# Tuning a nanobody against a Saprospira DUF7793 protein

The surface this nanobody covers is a largely hydrophobic patch of helix, strand and loop, edged with polar side chains. It belongs to a DUF7793 domain-containing protein from Saprospira, and the sequence shown may be just one domain.

Target: MEKQLPWGKMYLQNGVFICDIAKGAHIDVAEMDIWADTAAEFSAGQPFTFVVNLSDMKSVSKEARRLKVYDDERLHIIAGAIQIKSVLSKMLANFFLQMNKIPSPIKIFNEREKALAWLANLEKDYKN

Starting nanobody: EVQLVESGGGLVQAGGSLRLSCVASGITVRTNLLAWYRQPPGNERDWVATIWGDETGYADSVKGRFTVSRDNAKNTLYLQMNSLEPEDTATYYCWDFSSDIWGQGTLVTVSS

In silico complex, binder last:
């Protein structure tokens, strides 16, 4: 399962919902809504883990930073990994501040493989 | 429980230096993403600096003057502030990403 958009690509990899943000993308509420709709479709109502790769993102709007997607009753998030290439602009710092409102575990990584390993452990613990 | 306690604030003349400390419990400063924010009087909190592993980042207004660091043995985050300006006057807070816990803040006043 895969969805390609001008601002990013979303797909499943070994059961993990992955979103790779396109270089130079600007993320607003509409892009967040599409992410939530796609997560609901690809997870089929099951608990899931995700990766969002923000490494090449240009900006995210103040409205989108509030991350209301975690209040979406269709989504059963076990944990999420945020992938970044480097720390830190004011925009990313403020985005992380709002992202932490998600009640599920969220952690930041600079390497995809470490993110996937961490998510696999949390998925295993969730089922126990 | 997670707790962050800032200290080291005070009154300093412009051009002076100050080091803030944030002692953490319930988390580790070694691996967590930690940040300093500041709230000038009558204004919103504004980002100052972040540390995560070997990565650091700074707001443009403080680059070259402020340095964030940590002491893993004391589980403490630091903000070294040099060449202070009156515009640096604010309450300074440390923040932990994973727990979303803030410290109580420490006031820095820079007089001209």
């Amino acid at each position: 399962m895969e969805k390609q958009l001008p601002w990013g690509k979303m797909y499943l990899q070994n059961g993990v919902f992955i979103c790779d943000i396109a270089k130079g993308a600007h993320i607003d509420v509409a892009e967040m809504d599409i992410w939530a709709d796609t997560a609901a479709e690809f997870s089929a109502g099951q608990p899931f883990t995700f990766v969002v790769n923000l490494s090449d993102m240009k900006s995210v709007s103040k409205e989108a930073r509030r991350l209301k997607v975690y209040d979406d009753e269709r989504l059963h998030i076990i944990a999420g990994a945020i992938q970044i290439k480097s720390v830190l602009s004011k925009m990313l710092a403020n985005f992380f501040l709002q992202m932490n409102k998600i009640p599920s575990p969220i952690k930041i990584f600079n390497e995809r493989e470490k993110a996937l390993a961490w998510l696999a452990n949390l998925e295993k613990d969730y089922k126990n | 429980e997670v707790q962050l306690v800032e200290s080291g604030g005070g009154l300093v003349q412009a051009g002076g230096s100050l080091r803030l400390s944030c002692v953490a419990s319930g988390i580790t400063v070694r691996t967590n993403l930690l940040a300093w924010y500041r709230q000038p009087p009558g204004n919103e909190r504004d980002w100052v600096a972040t540390i995560w592993g070997d990565e650091t980042g700074y707001a443009d207004s403080v680059k070259g003057r402020f340095t964030v660091s940590r002491d893993n043995a004391k589980n403490t985050l630091y903000l070294q502030m040099n060449s202070l300006e009156p515009e640096d006057t604010a309450t300074y807070y440390c923040w932990d990403f994973s727990s979303d816990i803030w410290g109580q803040g420490t006031l820095v006043t820079v007089s001209s």

Residues are numbered sequentially along each chain, without an antibody numbering scheme. Every structure and binding outcome here is computed, and none is measured. Each mutant is built on, and compared with, the best design so far, called the working design.

## L33->Q

Q: What does L33->Q do to the predicted strength of the complex?

A: It weakens it. Leucine in CDR1 rests against the target's F96, while the glutamine mutant cannot be placed reliably. A polar amide probably makes a poor partner for that ring. Leucine stays.

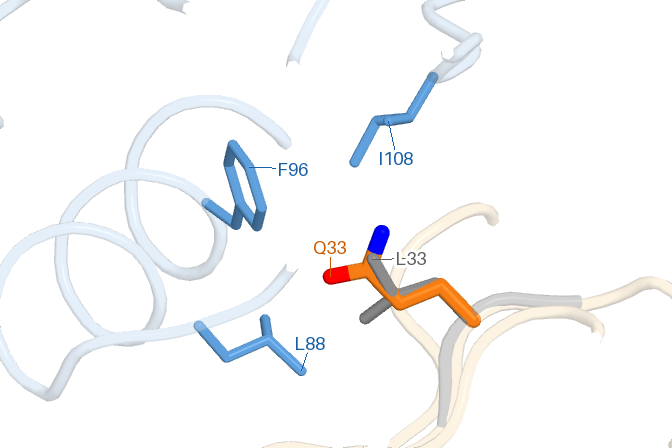
L33->Q overlaid on the earlier pose near L88, F96 and I108, with the old side chain gray, the new one orange and target residues blue. These views use one predicted model apiece and draw its polar contacts as dashes; the text follows the consensus of the predictions, so the two can differ.

## E55->R

Q: How should E55->R rank against the working design in predicted binding?

A: Below it. This CDR2 glutamate only grazes the target's S86 and V87, and arginine yields no dependable model. Repulsion from the target's nearby K85 is one possible cause. The mutation is dropped.

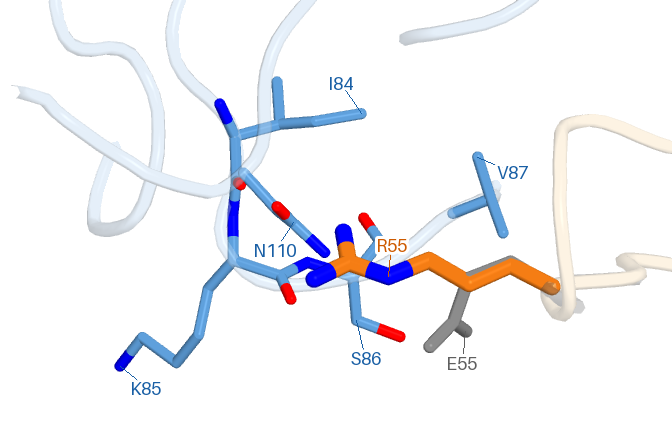
E55->R overlaid on the earlier pose near the target's K85, S86 and V87.

## E55->M

Q: What is the modelled binding outcome of E55->M?

A: An improvement. Where glutamate skims the loop, methionine settles against the target's S86. A flexible, uncharged chain is likely easier to shield from water here. M55 joins the working design.

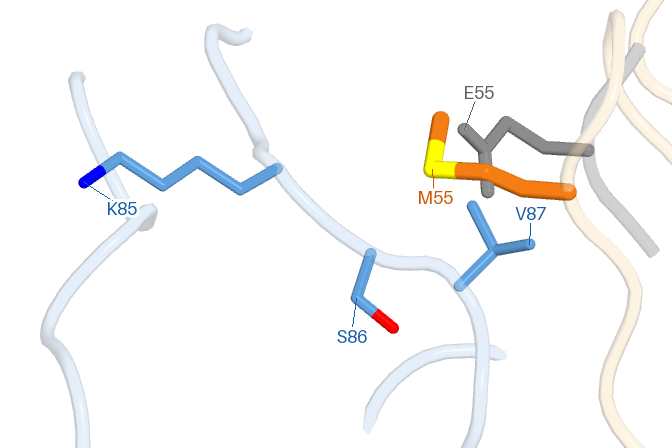
E55->M beside the target's K85, S86 and V87.

## W95->F

Q: Is the nanobody predicted to bind better with W95->F?

A: No, worse. This CDR3 tryptophan lies against F96 and L97 on the target's helix, and phenylalanine leaves the binding arrangement uncertain. The smaller ring may cover too little of that pair, so tryptophan remains.

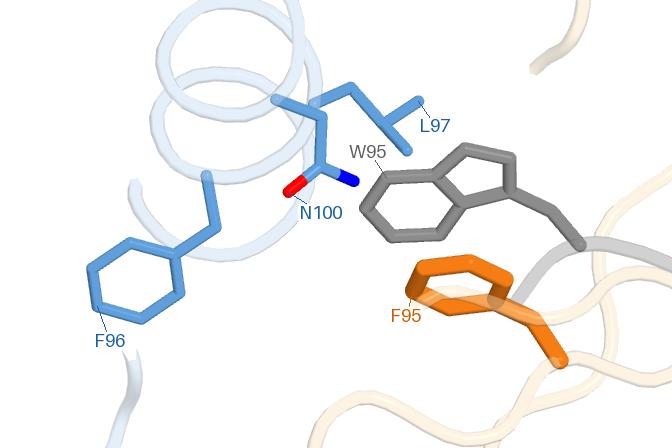
W95->F beside the target's F96, L97 and N100.

## F97->E

Q: Would F97->E be expected to bind better or worse than the working design?

A: Far worse. The binder's F97, in CDR3, bridges helix and strand, touching the target's F96, N100, I106, K107 and I108, while its backbone hydrogen-bonds to N100. Glutamate gives no trustworthy complex, plausibly because it puts a charge among mostly oily neighbors. F97 stays.

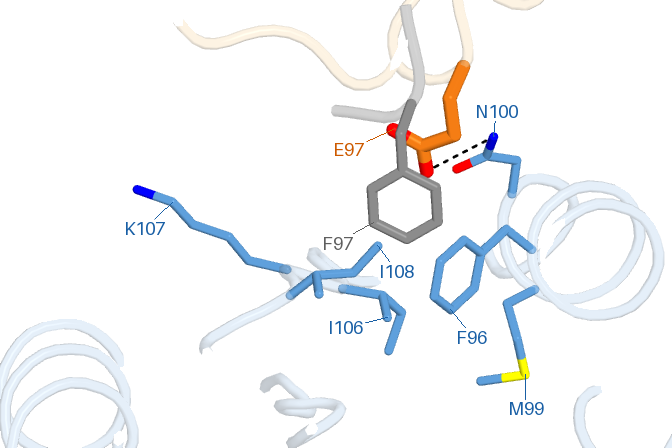
F97->E among the target's F96, N100, I106 and I108.

## W52->F

Q: True or false: W52->F changes predicted binding very little.

A: False; it improves. Phenylalanine keeps this CDR2 position's contacts with the target's I84, I108 and F109, giving up only N110. Meanwhile the binder's M55 reaches target I84, and its F97 reaches target M99. The smaller ring may let its neighbors settle closer. F52 is carried forward.

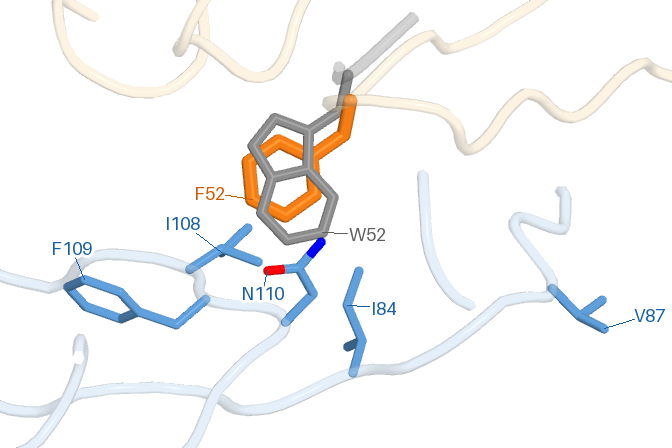
W52->F beside the target's I84, I108, F109 and N110.

## L33->V

Q: What does L33->V do to the computed strength of the complex?

A: Nothing notable. Leucine now touches both F96 and I108 of the target, and so does valine; the binder's M55 also picks up target N110. Taken with glutamine, this suggests that hydrophobicity matters more than exact length. The working design keeps leucine.

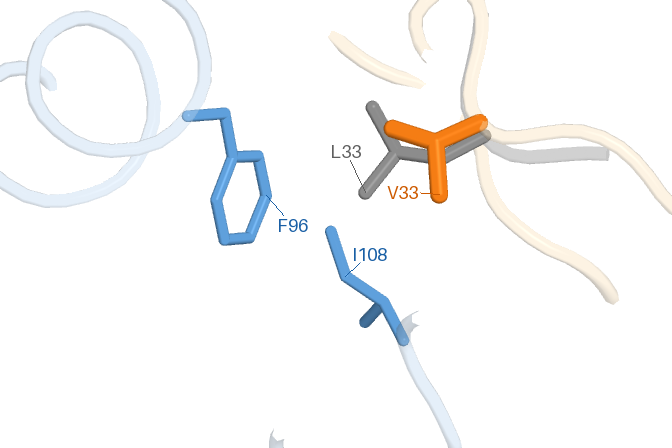
L33->V against the target's F96 and I108.

## Y58->W

Q: Where should Y58->W rank in predicted binding?

A: Level with the working design. Tyrosine and tryptophan alike only brush the target's L88 from this CDR2 position, so the larger ring apparently finds nothing more to cover. Tyrosine stays.

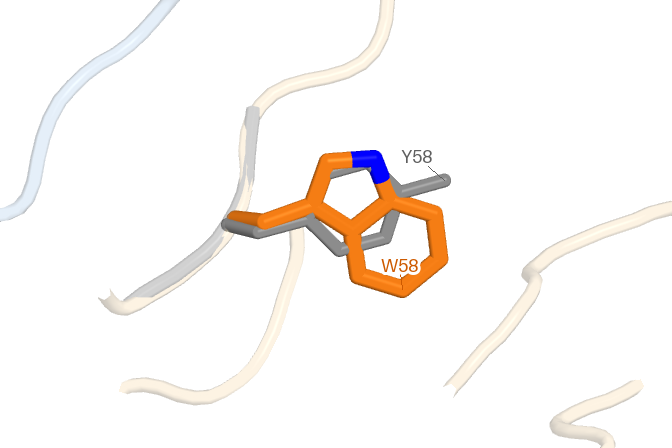
Y58->W, with no target residue close enough to be drawn.

## M55->E

Q: What is the predicted binding outcome of M55->E?

A: A reduction. Methionine by now lies along the target's I84, K85, S86 and L88, whereas glutamate meets only S86. Its negative charge gains no salt bridge with K85, and the lost hydrophobic contacts probably explain the decline. M55 is retained.

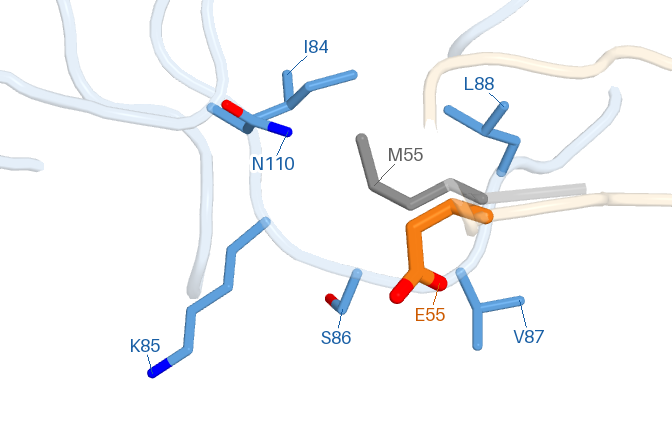
M55->E beside the target's I84, K85, S86 and L88.

## T50->W

Q: Does T50->W give better modelled binding?

A: No, far worse. The small CDR2 threonine sits against the target's L88, and with tryptophan no convincing arrangement emerges. The likely reason is that so large a ring does not fit. Threonine stays.

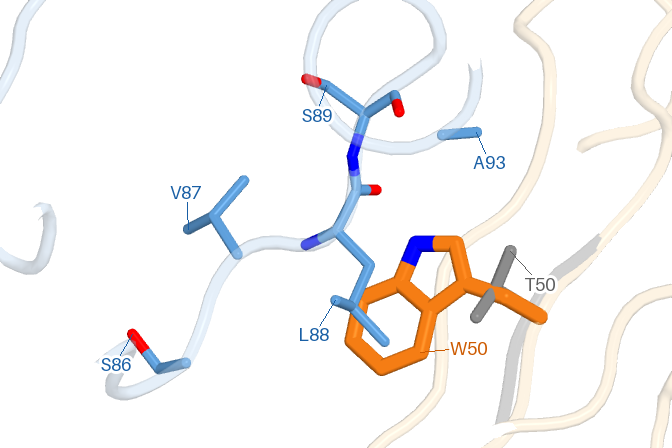
T50->W overlaid on the earlier pose near the target's L88, S89 and A93.

## G57->V

Q: Would G57->V be predicted to bind better or worse?

A: Much worse. This CDR2 glycine has only a glancing contact with the target's L88, yet the valine mutant cannot be docked with confidence. So light a contact does not explain the loss; valine may crowd the site or strain the backbone. Glycine remains.

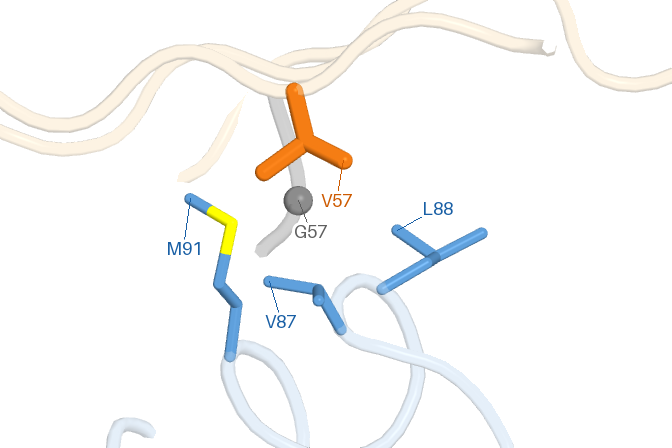
G57->V near the target's V87, L88 and M91.

## D100->Y

Q: True or false: D100->Y leaves predicted binding nearly unchanged.

A: False; it deteriorates. This CDR3 aspartate touches the target's N100. Tyrosine keeps that contact, adds target M99 and hydrogen-bonds to M99's backbone. But the binder's F97 loses both its packing and its backbone hydrogen bond with target N100, which seems to outweigh the gains. The mutation is dropped.

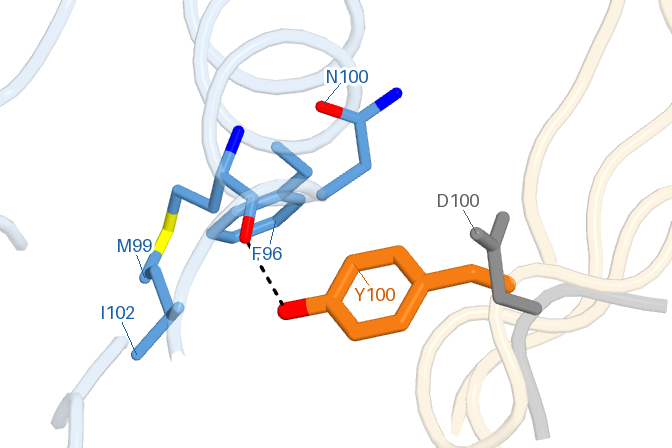
D100->Y beside the target's F96, M99, N100 and I102.

## D100->A

Q: What does D100->A do to the modelled strength of the complex?

A: It strengthens it. Alanine still touches the target's N100, and the binder's W95 now reaches that residue too. A small, neutral side chain may let CDR3 close in without tyrosine's disruption. A100 enters the working design.

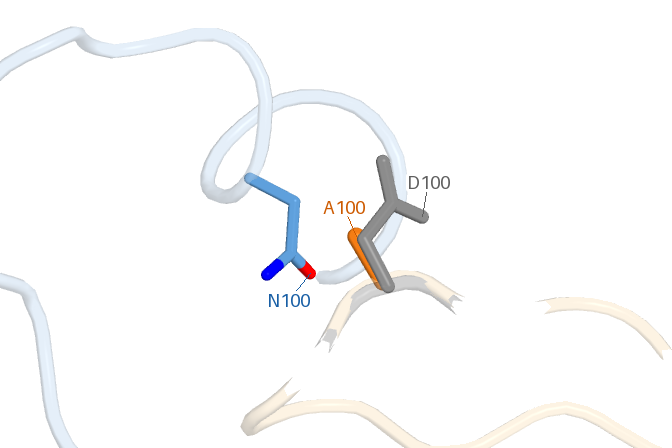
D100->A next to the target's N100.

## F52->L

Q: How should F52->L rank in computed binding?

A: Below the working design. Leucine touches the same target residues, I84, I108 and F109, and the binder's M55 adds target N110. The contacts alone do not account for the drop, though a flat ring may fill the space better. F52 stays.

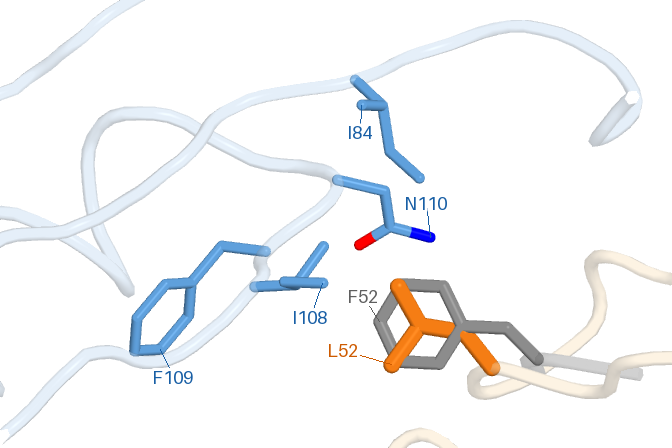
F52->L beside the target's I84, I108 and F109.

## F52->W

Q: What is the expected binding outcome of F52->W?

A: A reduction. Tryptophan adds the target's N110 to I84, I108 and F109, but the binder's L33 loses target I108 and its M55 loses target I84. The bulkier ring appears to hold its neighbors away. Phenylalanine is kept.

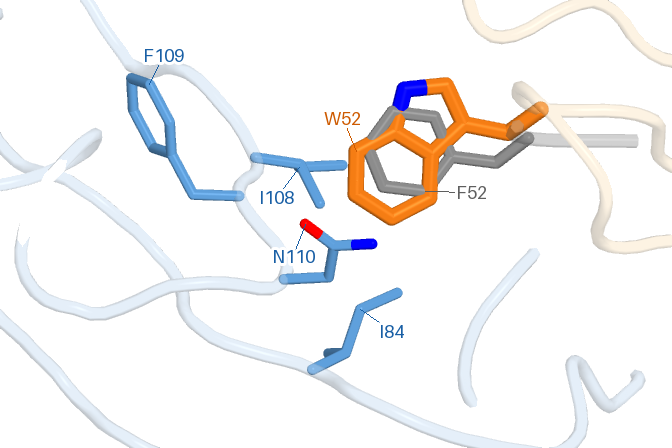
F52->W beside the target's I84, I108, F109 and N110.

## M55->E alongside A100

Q: With A100 in place, is the nanobody predicted to bind better with M55->E?

A: No, worse. Methionine's contacts with the target's I84, K85 and S86 shrink to S86 alone. The binder's F52 gains target N110, which evidently does not compensate. M55 remains.

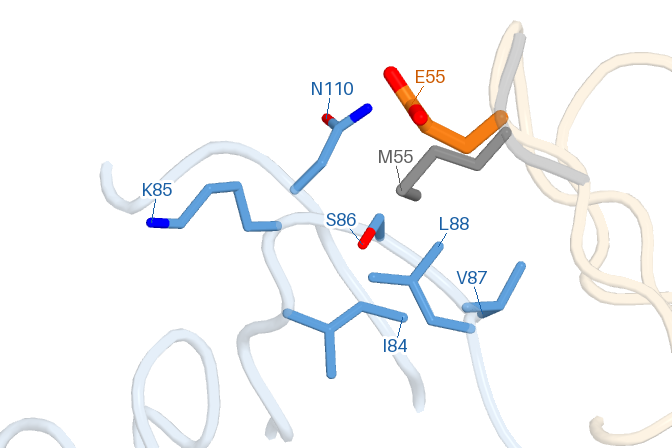
M55->E near the target's I84, K85, S86 and N110.

## F52->H

Q: Would F52->H be expected to bind better or worse?

A: Far worse. Histidine keeps the target's I108 and F109 and even hydrogen-bonds to the backbone of I108, but it loses I84. One hydrogen bond probably cannot repay burying a polar ring in a hydrophobic site. F52 stays.

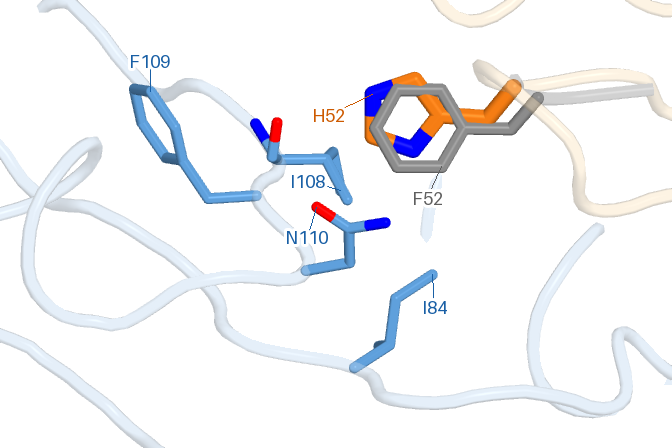
F52->H beside the target's I84, I108 and F109.

## F97->I

Q: True or false: F97->I makes little difference to predicted binding.

A: False; it deteriorates sharply. Isoleucine keeps the target's F96 and I108 and the backbone hydrogen bond to N100, but no longer lies against M99, N100 or I106. Hydrophobicity alone seems insufficient without the ring's reach. F97 is retained.

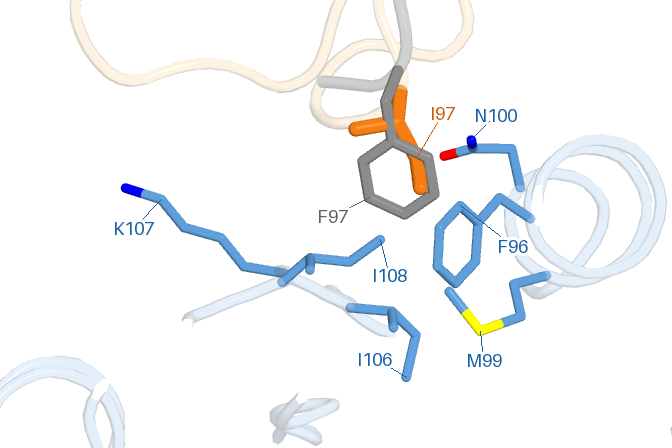
F97->I among the target's F96, M99, N100, I106 and I108.

## The resulting design and what the target wants

The best design carries W52->F + E55->M + D100->A. It is predicted to bind far better than the starting nanobody, with moderate confidence in the modelled interface.

Final nanobody: EVQLVESGGGLVQAGGSLRLSCVASGITVRTNLLAWYRQPPGNERDWVATIFGDMTGYADSVKGRFTVSRDNAKNTLYLQMNSLEPEDTATYYCWDFSSAIWGQGTLVTVSS

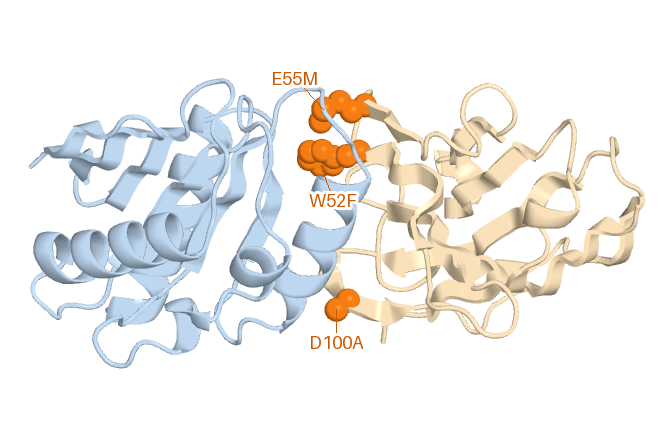
The whole final complex, with the target pale blue, the binder pale orange and the side chains that differ from the start as orange spheres.

The binder's framework covers much of the target's helix. Y37 hydrogen-bonds to the target's N94 and the backbone of A93, D46 forms a salt bridge with target K90, W47 rests on target S89, K90 and A93, and W102 meets target L97. None of these framework residues is mutated, so their preferences remain untested.

In the binder's loops, the predictions favor well-fitted hydrophobic side chains. F97 spans the target's helix and strand, W95 covers target F96 and L97, and F52 meets target I84, I108 and F109, where leucine seems too slight and tryptophan too bulky. Binder position 33 accepts leucine or valine, and position 55 does best with methionine along the target's I84 to S86.

The predictions also favor keeping T50, G57 and A100 small, while position 58 takes either tyrosine or tryptophan. They argue against charge at binder positions 55 and 97, polar replacements at 33 and 52, and new contacts that cost F97 its hold on the target's N100.